# Designing a minibinder against a DUF1311 domain-containing protein

The starting design is an 89-residue minibinder that lays its second helix and fourth strand against a DUF1311 domain-containing protein from Enterobacterales.

Target sequence: MNHTKIVPSLFVFIPFVLHASNPCSDIKLSAQVFLCSKVTFEHSDSELNNTYKNLLSTVRKEYSTQPDLAVEYIEKIKSSQRAWLNFRDANCAVYSFQIDEKSQAYDTAMYSCKNDMTRERIEGLKDILAQ

Starting binder: MKIIKIKGIDLDEEEKEKIEKLLKKIAKSFKEIDEIEIDFKYSEKKDKGYLSAQLILKSGKNPVVFELTGENIKELIFIIKPLFKFLKQ

Predicted structure:
Amino acid sequence: MNHTKIVPSLFVFIPFVLHASNPCSDIKLSAQVFLCSKVTFEHSDSELNNTYKNLLSTVRKEYSTQPDLAVEYIEKIKSSQRAWLNFRDANCAVYSFQIDEKSQAYDTAMYSCKNDMTRERIEGLKDILAQ
Amino acid sequence: MKIIKIKGIDLDEEEKEKIEKLLKKIAKSFKEIDEIEIDFKYSEKKDKGYLSAQLILKSGKNPVVFELTGENIKELIFIIKPLFKFLKQ
């Protein structure tokens, strides 16, 4: 009679431990405010990148019969985006200046500031798209 | 008018005014809140935060409680501000 190996024990438990809960639900502690701020900014930053790529794609399509204008318009959009990214970093450093930069509160303030600015910029890029 | 209670440690007048202004803004944003209490204490364990605040939002029978930590009042203010943005959604 062959010994039956019990294989399925590996799947019972580890996935629950690794599955991240929504960090913005049921906030009670400072560390949860930090994590929610971080995730919220990561989402808005991803949306910004997608909106920016969509804007460039739309300009290429709409100016397909005017390639010199398309190049010029895209270069202005790229220059504007680089300048804005630098401004976001500098502005949020001013916003958070009075907080010890080694603290979790500093990172929370930075993520919150960046998220607010990023949401505003997304709307600005969408306004360009709608022209 | 909503009730604001600031307890636990002696704050200077500038700190107290900042906390009151922040808590009044929060109370205004949430129609169902009757009272906001914040109770400050120094941490005894000397972890990374040495100042803690228990923030309590009272709206009838089930209060909502937050346990916040930081090195000083300024850090706690910068934690409370985004906290209330998340609660407004």

On the binder's strand, Glu67 makes a backbone hydrogen bond with target Lys28, and Phe66 rests against target Ile27 and Lys28. Along the binder's helix, Phe78, Ile79, Pro82, Leu83 and Phe86 cover a largely nonpolar surface, while Lys85 forms a salt bridge with target Asp116.

All structures and outcomes here are computed, not measured, with each edit judged by how a structure prediction model rates the interface. Each variant is made from the best design so far, called the template, and compared with it. Edits always refer to the binder.

## The second helix and the loop before it

Is F86L, near the end of the second helix, bad news for predicted binding?

Result: No, it is good news, and Leu86 enters the template. Phe86 lies against target Ile27, Cys36, Ser37 and Thr40. Leucine keeps these neighbours and adds target Val33, while binder Pro82 gains contact with target Thr108. A smaller, branched side chain probably fits this patch better than a flat ring.

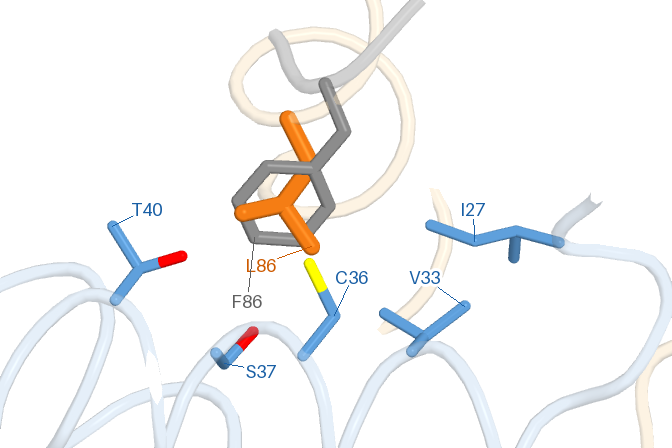
F86L beside target Ile27, Val33, Cys36, Ser37 and Thr40, with the old side chain gray, the new one orange and the target's residues blue. Here and below, any dashes link polar atoms that lie close in one sampled model; the text follows the consensus of the predictions, so the two can differ.

Does the E71Q variant, altered in the loop before that helix, lose or gain predicted affinity?

Result: Neither, so the template stands. Glu71 sits near target Asp100, which shares its negative charge, whereas the neutral glutamine has no lasting contact with the target. Removing the like charge brings no evident benefit, suggesting that any repulsion here is mild.

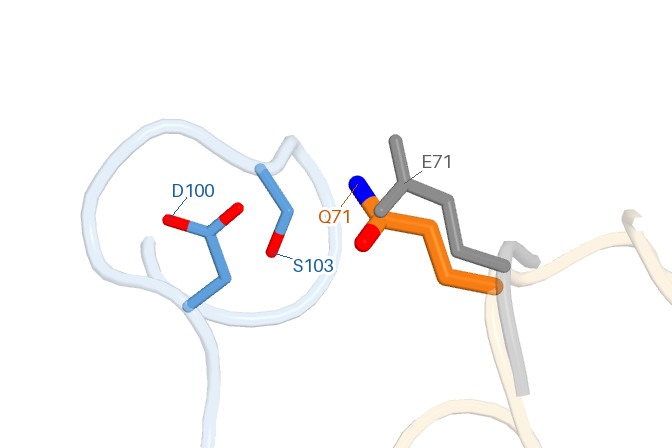
E71Q with target Asp100 and Ser103.

Would K85W, in the second helix, likely compromise the binder's hold on the target?

Result: Yes, the predicted hold weakens, and Lys85 stays. Tryptophan gives up the salt bridge with target Asp116 and leans on target Thr40 and Arg119 instead. Binder Leu86 also loses touch with target Ser37. The ring's new contacts apparently cannot make up for the lost charge pair.

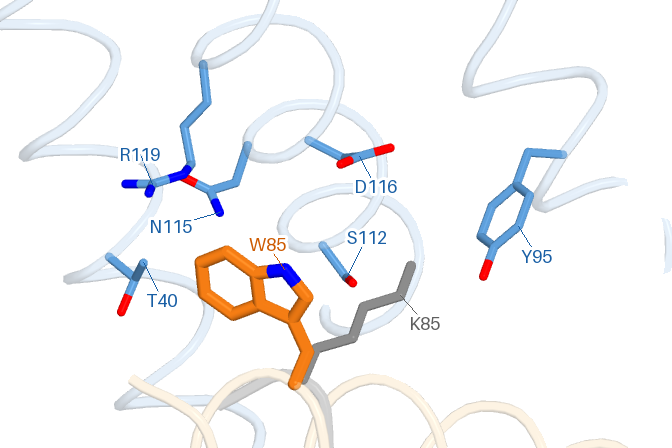
K85W among target residues including Thr40, Asp116 and Arg119.

Is K81V, one helical turn earlier, bad news for modelled binding?

Result: It is neither good nor bad, and the edit is left out. Lysine and valine both only graze target Tyr95, so the nonpolar replacement finds little to work with. Binder Pro82 loses its contact with target Val33 at no clear cost.

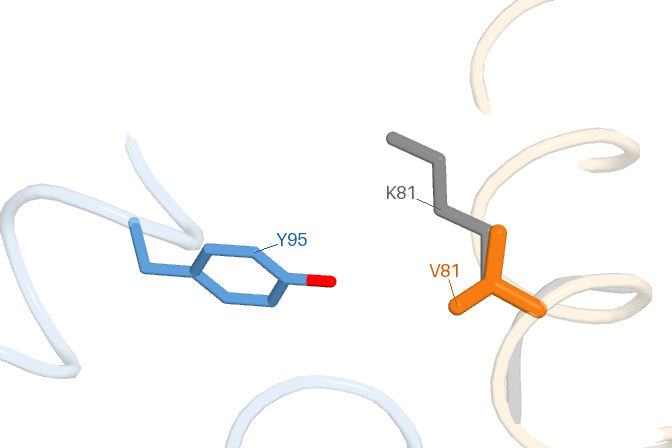
K81V next to target Tyr95.

Does the K81I variant, at the same position, lose or gain predicted affinity?

Result: It gains, and Ile81 joins the template. Like lysine, isoleucine only brushes target Tyr95, although binder Glu67, over on the strand, now meets target Leu29. The local contacts do not explain the gain, and since valine brings none, nonpolar character alone is not enough.

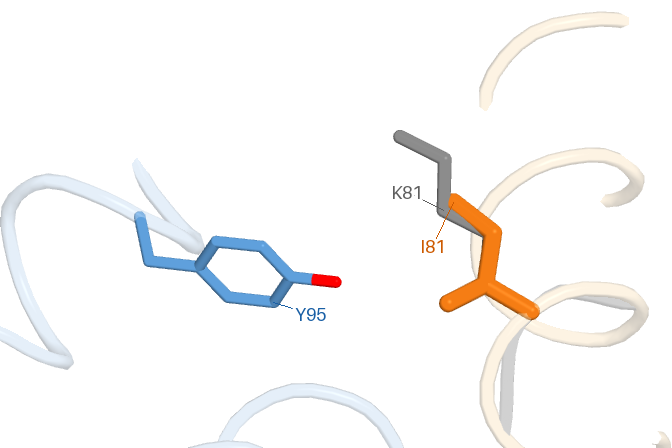
K81I next to target Tyr95.

## Loops, strand and the middle of the helix

Would K45I, in a binder loop, likely compromise the hold on the target?

Result: Unlikely; the predicted hold stays about the same, as does the template. Neither lysine nor isoleucine makes a sustained contact with the target, so the new hydrophobic side chain has no target surface to cover.

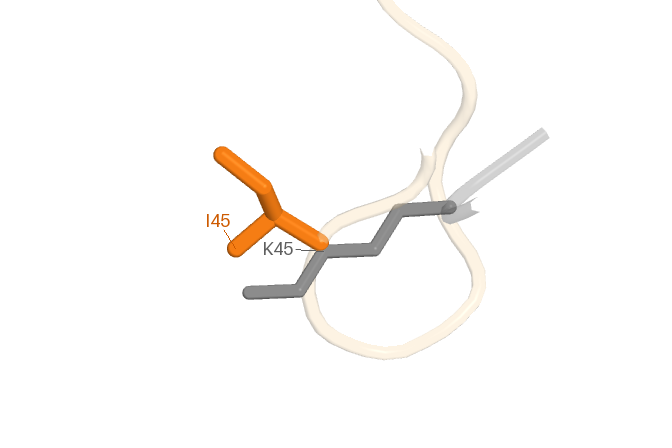
K45I, with no target residue near enough to be drawn.

Is V64K, on the fourth strand, bad news for predicted binding?

Result: It is neither good nor bad, and Val64 remains. Valine skims target Lys28, while lysine has no persistent partner. The contact between binder Glu67 and target Leu29 also disappears without a clear penalty, which makes it a doubtful explanation for the gain with K81I.

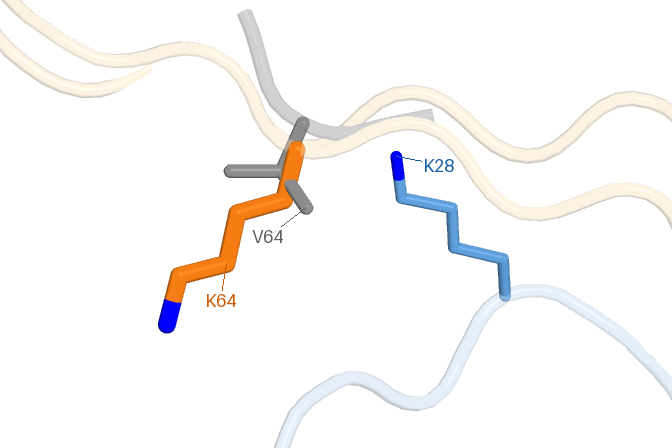
V64K near target Lys28.

Does the P82A variant, altered within the second helix, lose or gain predicted affinity?

Result: It gains, and Ala82 is carried forward. Proline presses against target Val33, Thr108 and Ser112, whereas alanine only lightly meets these and target Ser37. Binder Glu75 gains contact with target Ile99, while binder Glu67 and Ile79 lose target Leu29 and Ser30, respectively.

Proline lacks the backbone NH needed for a helical hydrogen bond. Alanine restores it and takes up little room, so it may let the helix settle better despite its own lighter contacts.

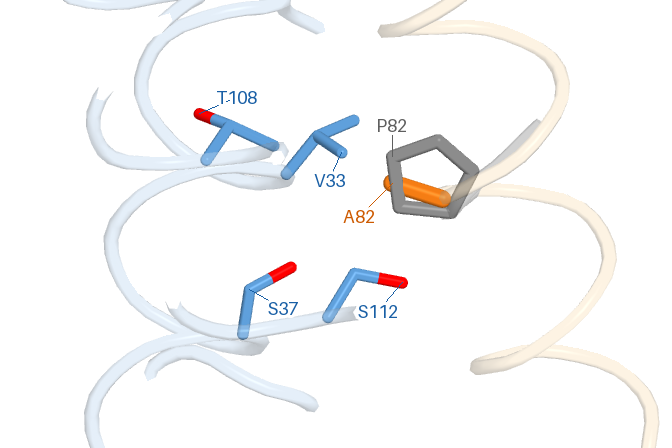
P82A facing target Val33, Ser37, Thr108 and Ser112.

Would Y50M, at a loop position, likely compromise the binder's hold?

Result: Unlikely; the computed hold is about the same, and Tyr50 stays. Neither the aromatic ring nor the flexible methionine consistently reaches the target, which fits the lack of effect.

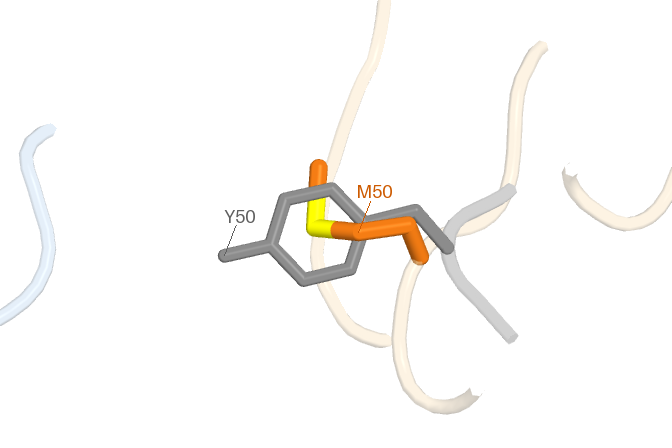
Y50M, with no target residue within drawing range.

## The helix face over target Ser112 and Thr40

Is A82F, within the second helix, bad news for predicted binding?

Result: Yes, very bad news, and the template keeps Ala82. In place of alanine's light touch, phenylalanine lies firmly against target Thr108, Ala109 and Ser112. Binder Glu67 regains target Leu29, but the helix loses packing between binder Phe78 and target Tyr95, binder Ile79 and target Val33, and binder Lys85 and target Asp116. The ring probably acts as a wedge, making its own contacts at its neighbours' expense.

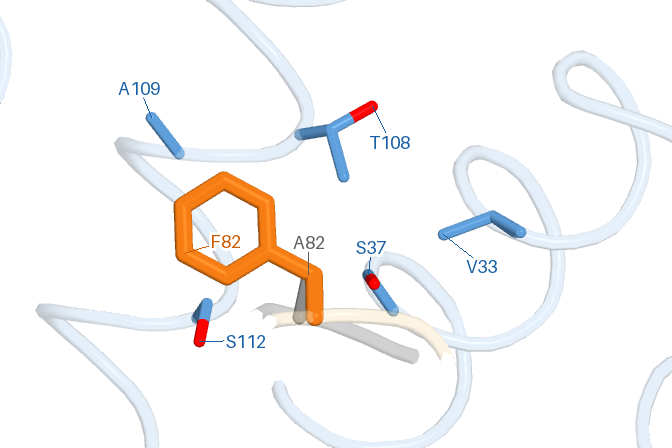
A82F against target Val33, Ser37, Thr108, Ala109 and Ser112.

Does the A82D variant, at the same site, lose or gain predicted affinity?

Result: It loses, so Ala82 again stays. Aspartate sits closer than alanine against target Thr108 and Ser112 and hydrogen-bonds to target Tyr95 and Ser112. Binder Lys85 also gains a hydrogen bond to that serine, while binder Leu86 loses target Thr40. Stripping water from a charged group in this tight space may cost more than the new bonds repay.

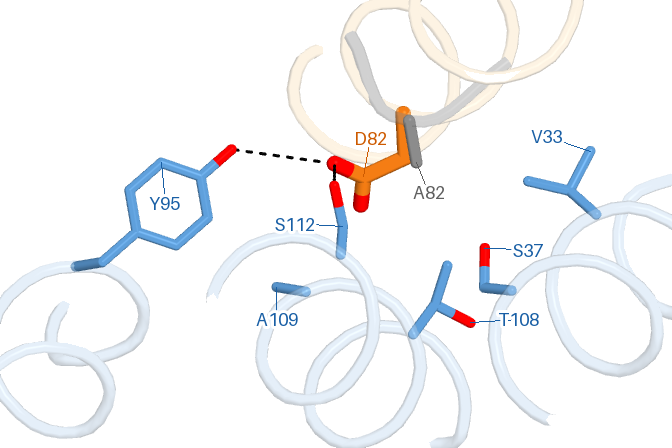
A82D among target residues including Tyr95, Thr108 and Ser112.

Would L86F, which restores the starting residue near the helix end, likely compromise the hold?

Result: Yes, the modelled hold loosens, and Leu86 is retained. Phenylalanine still meets target Ile27, Cys36, Ser37 and Thr40 but misses Val33. Binder Lys85 gains a hydrogen bond to target Ser112, and binder Gln89 loses one to target Thr40. The preference for leucine thus persists with Ile81 and Ala82 in place, which supports the idea that its shape suits this patch.

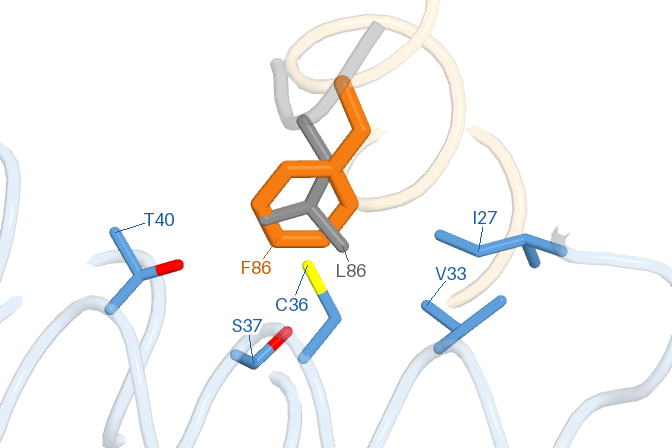
L86F beside target Ile27, Val33, Cys36, Ser37 and Thr40.

## The helix face over target Tyr95, Gln98 and Ile99

Is K74Q, early in the second helix, bad news for predicted binding?

Result: It is neither good nor bad, and the template is unchanged. In the template, Lys74 rests against target Gln98, and glutamine replaces that contact with a hydrogen bond. Binder Ile79 regains target Ser30, while binder Gln89 loses its bond to target Thr40. A hydrogen bond at the rim competes with water, which may be why it adds no clear benefit.

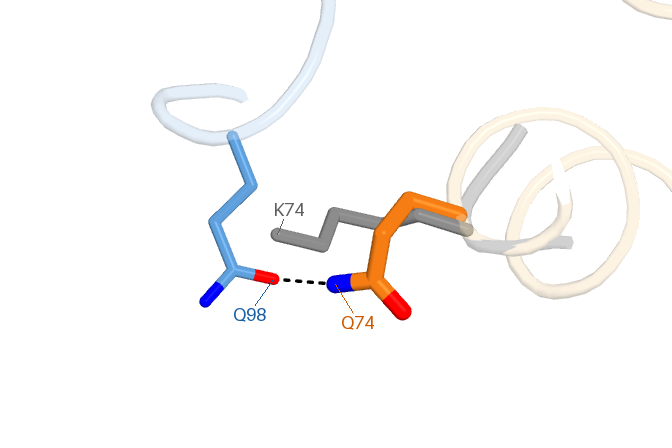
K74Q next to target Gln98.

Does the K74Y variant, at the same position, lose or gain predicted affinity?

Result: Neither, and tyrosine is not adopted. Its ring lies against target Gln98, as lysine does, and the extra bulk finds no further partner.

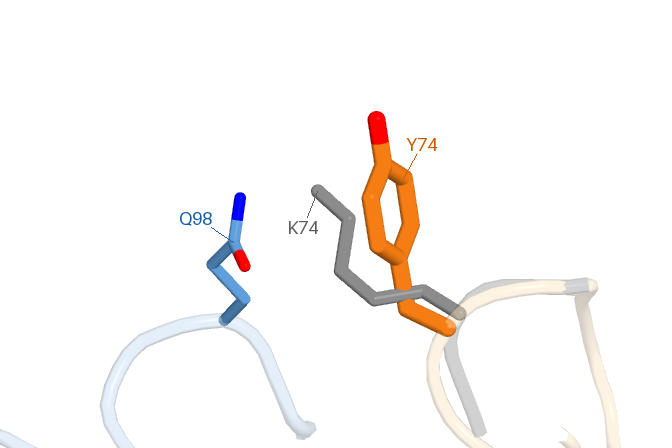
K74Y next to target Gln98.

Would K74L, also at this position, likely compromise the hold?

Result: Unlikely; the expected hold is about the same, and Lys74 stays. Leucine also takes over lysine's contact with target Gln98. Charged, polar, aromatic and aliphatic residues all fare alike here, suggesting an undemanding site.

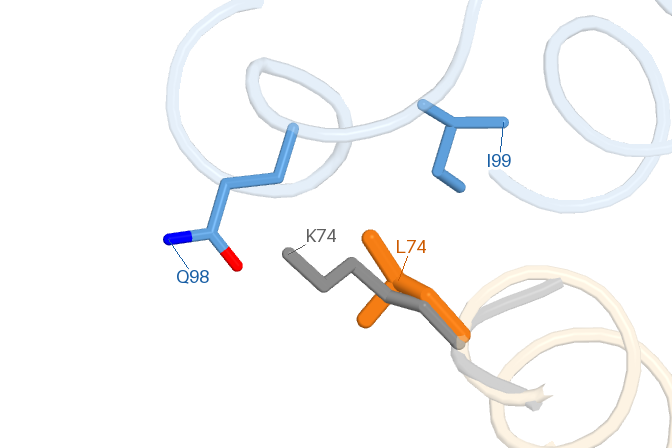
K74L near target Gln98 and Ile99.

Is F78Y, a turn further along the helix, bad news for predicted binding?

Result: It is neither good nor bad, and Phe78 remains. Phenylalanine nestles against target Tyr95, Ile99 and Ala109. Tyrosine keeps Tyr95 and Ile99 and adds a hydrogen bond to the backbone of Tyr95, but loses Ala109. Binder Gln89 also loses its bond to target Thr40. The gains and losses may roughly cancel.

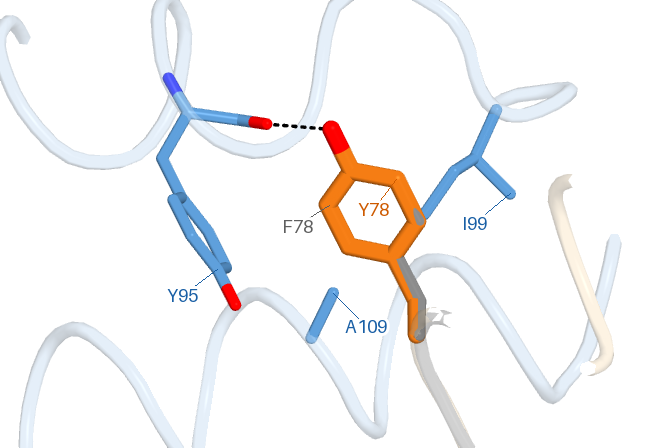
F78Y with target Tyr95, Ile99 and Ala109.

## What the target wants from a binder

The best design overall carries K81I+P82A+F86L. It is predicted to bind far better than the starting design, and its interface is modelled with confidence.

Final binder: MKIIKIKGIDLDEEEKEKIEKLLKKIAKSFKEIDEIEIDFKYSEKKDKGYLSAQLILKSGKNPVVFELTGENIKELIFIIIALFKLLKQ

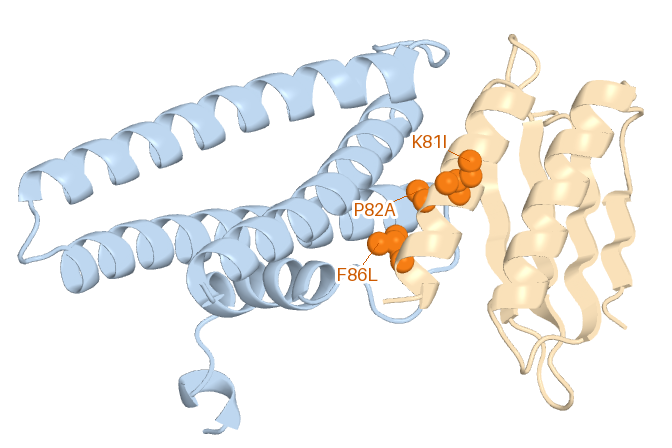
The final complex, with the target pale blue, the binder pale orange and the side chains that differ from the start as orange spheres.

The predictions favor a helix whose nonpolar face fits closely against the target. On the binder, that means an aromatic ring at 78 against target Tyr95 and Ile99, a small alanine at 82 opposite target Thr108 and Ser112, and leucine at 86 reaching target Ile27 and Val33. They also favor lysine at 85, paired with target Asp116, and isoleucine at 81, for reasons the contacts leave open.

Other binder contacts persist but are untested by edits. Ile79 and Leu83 cover target Val33, Glu75 meets target Ile99 and Ala105, and the strand from Phe66 to Thr69 adds packing and backbone hydrogen bonds along target Ile27, Lys28 and Ser30.

The predictions argue against proline, a bulky ring or a negative charge at binder position 82, phenylalanine at 86, and trading the salt bridge at 85 for tryptophan. The edits tried at 45, 50, 64, 71 and 74 make little difference. Added contacts appear to help only when the rest of the helix can still sit well against the target.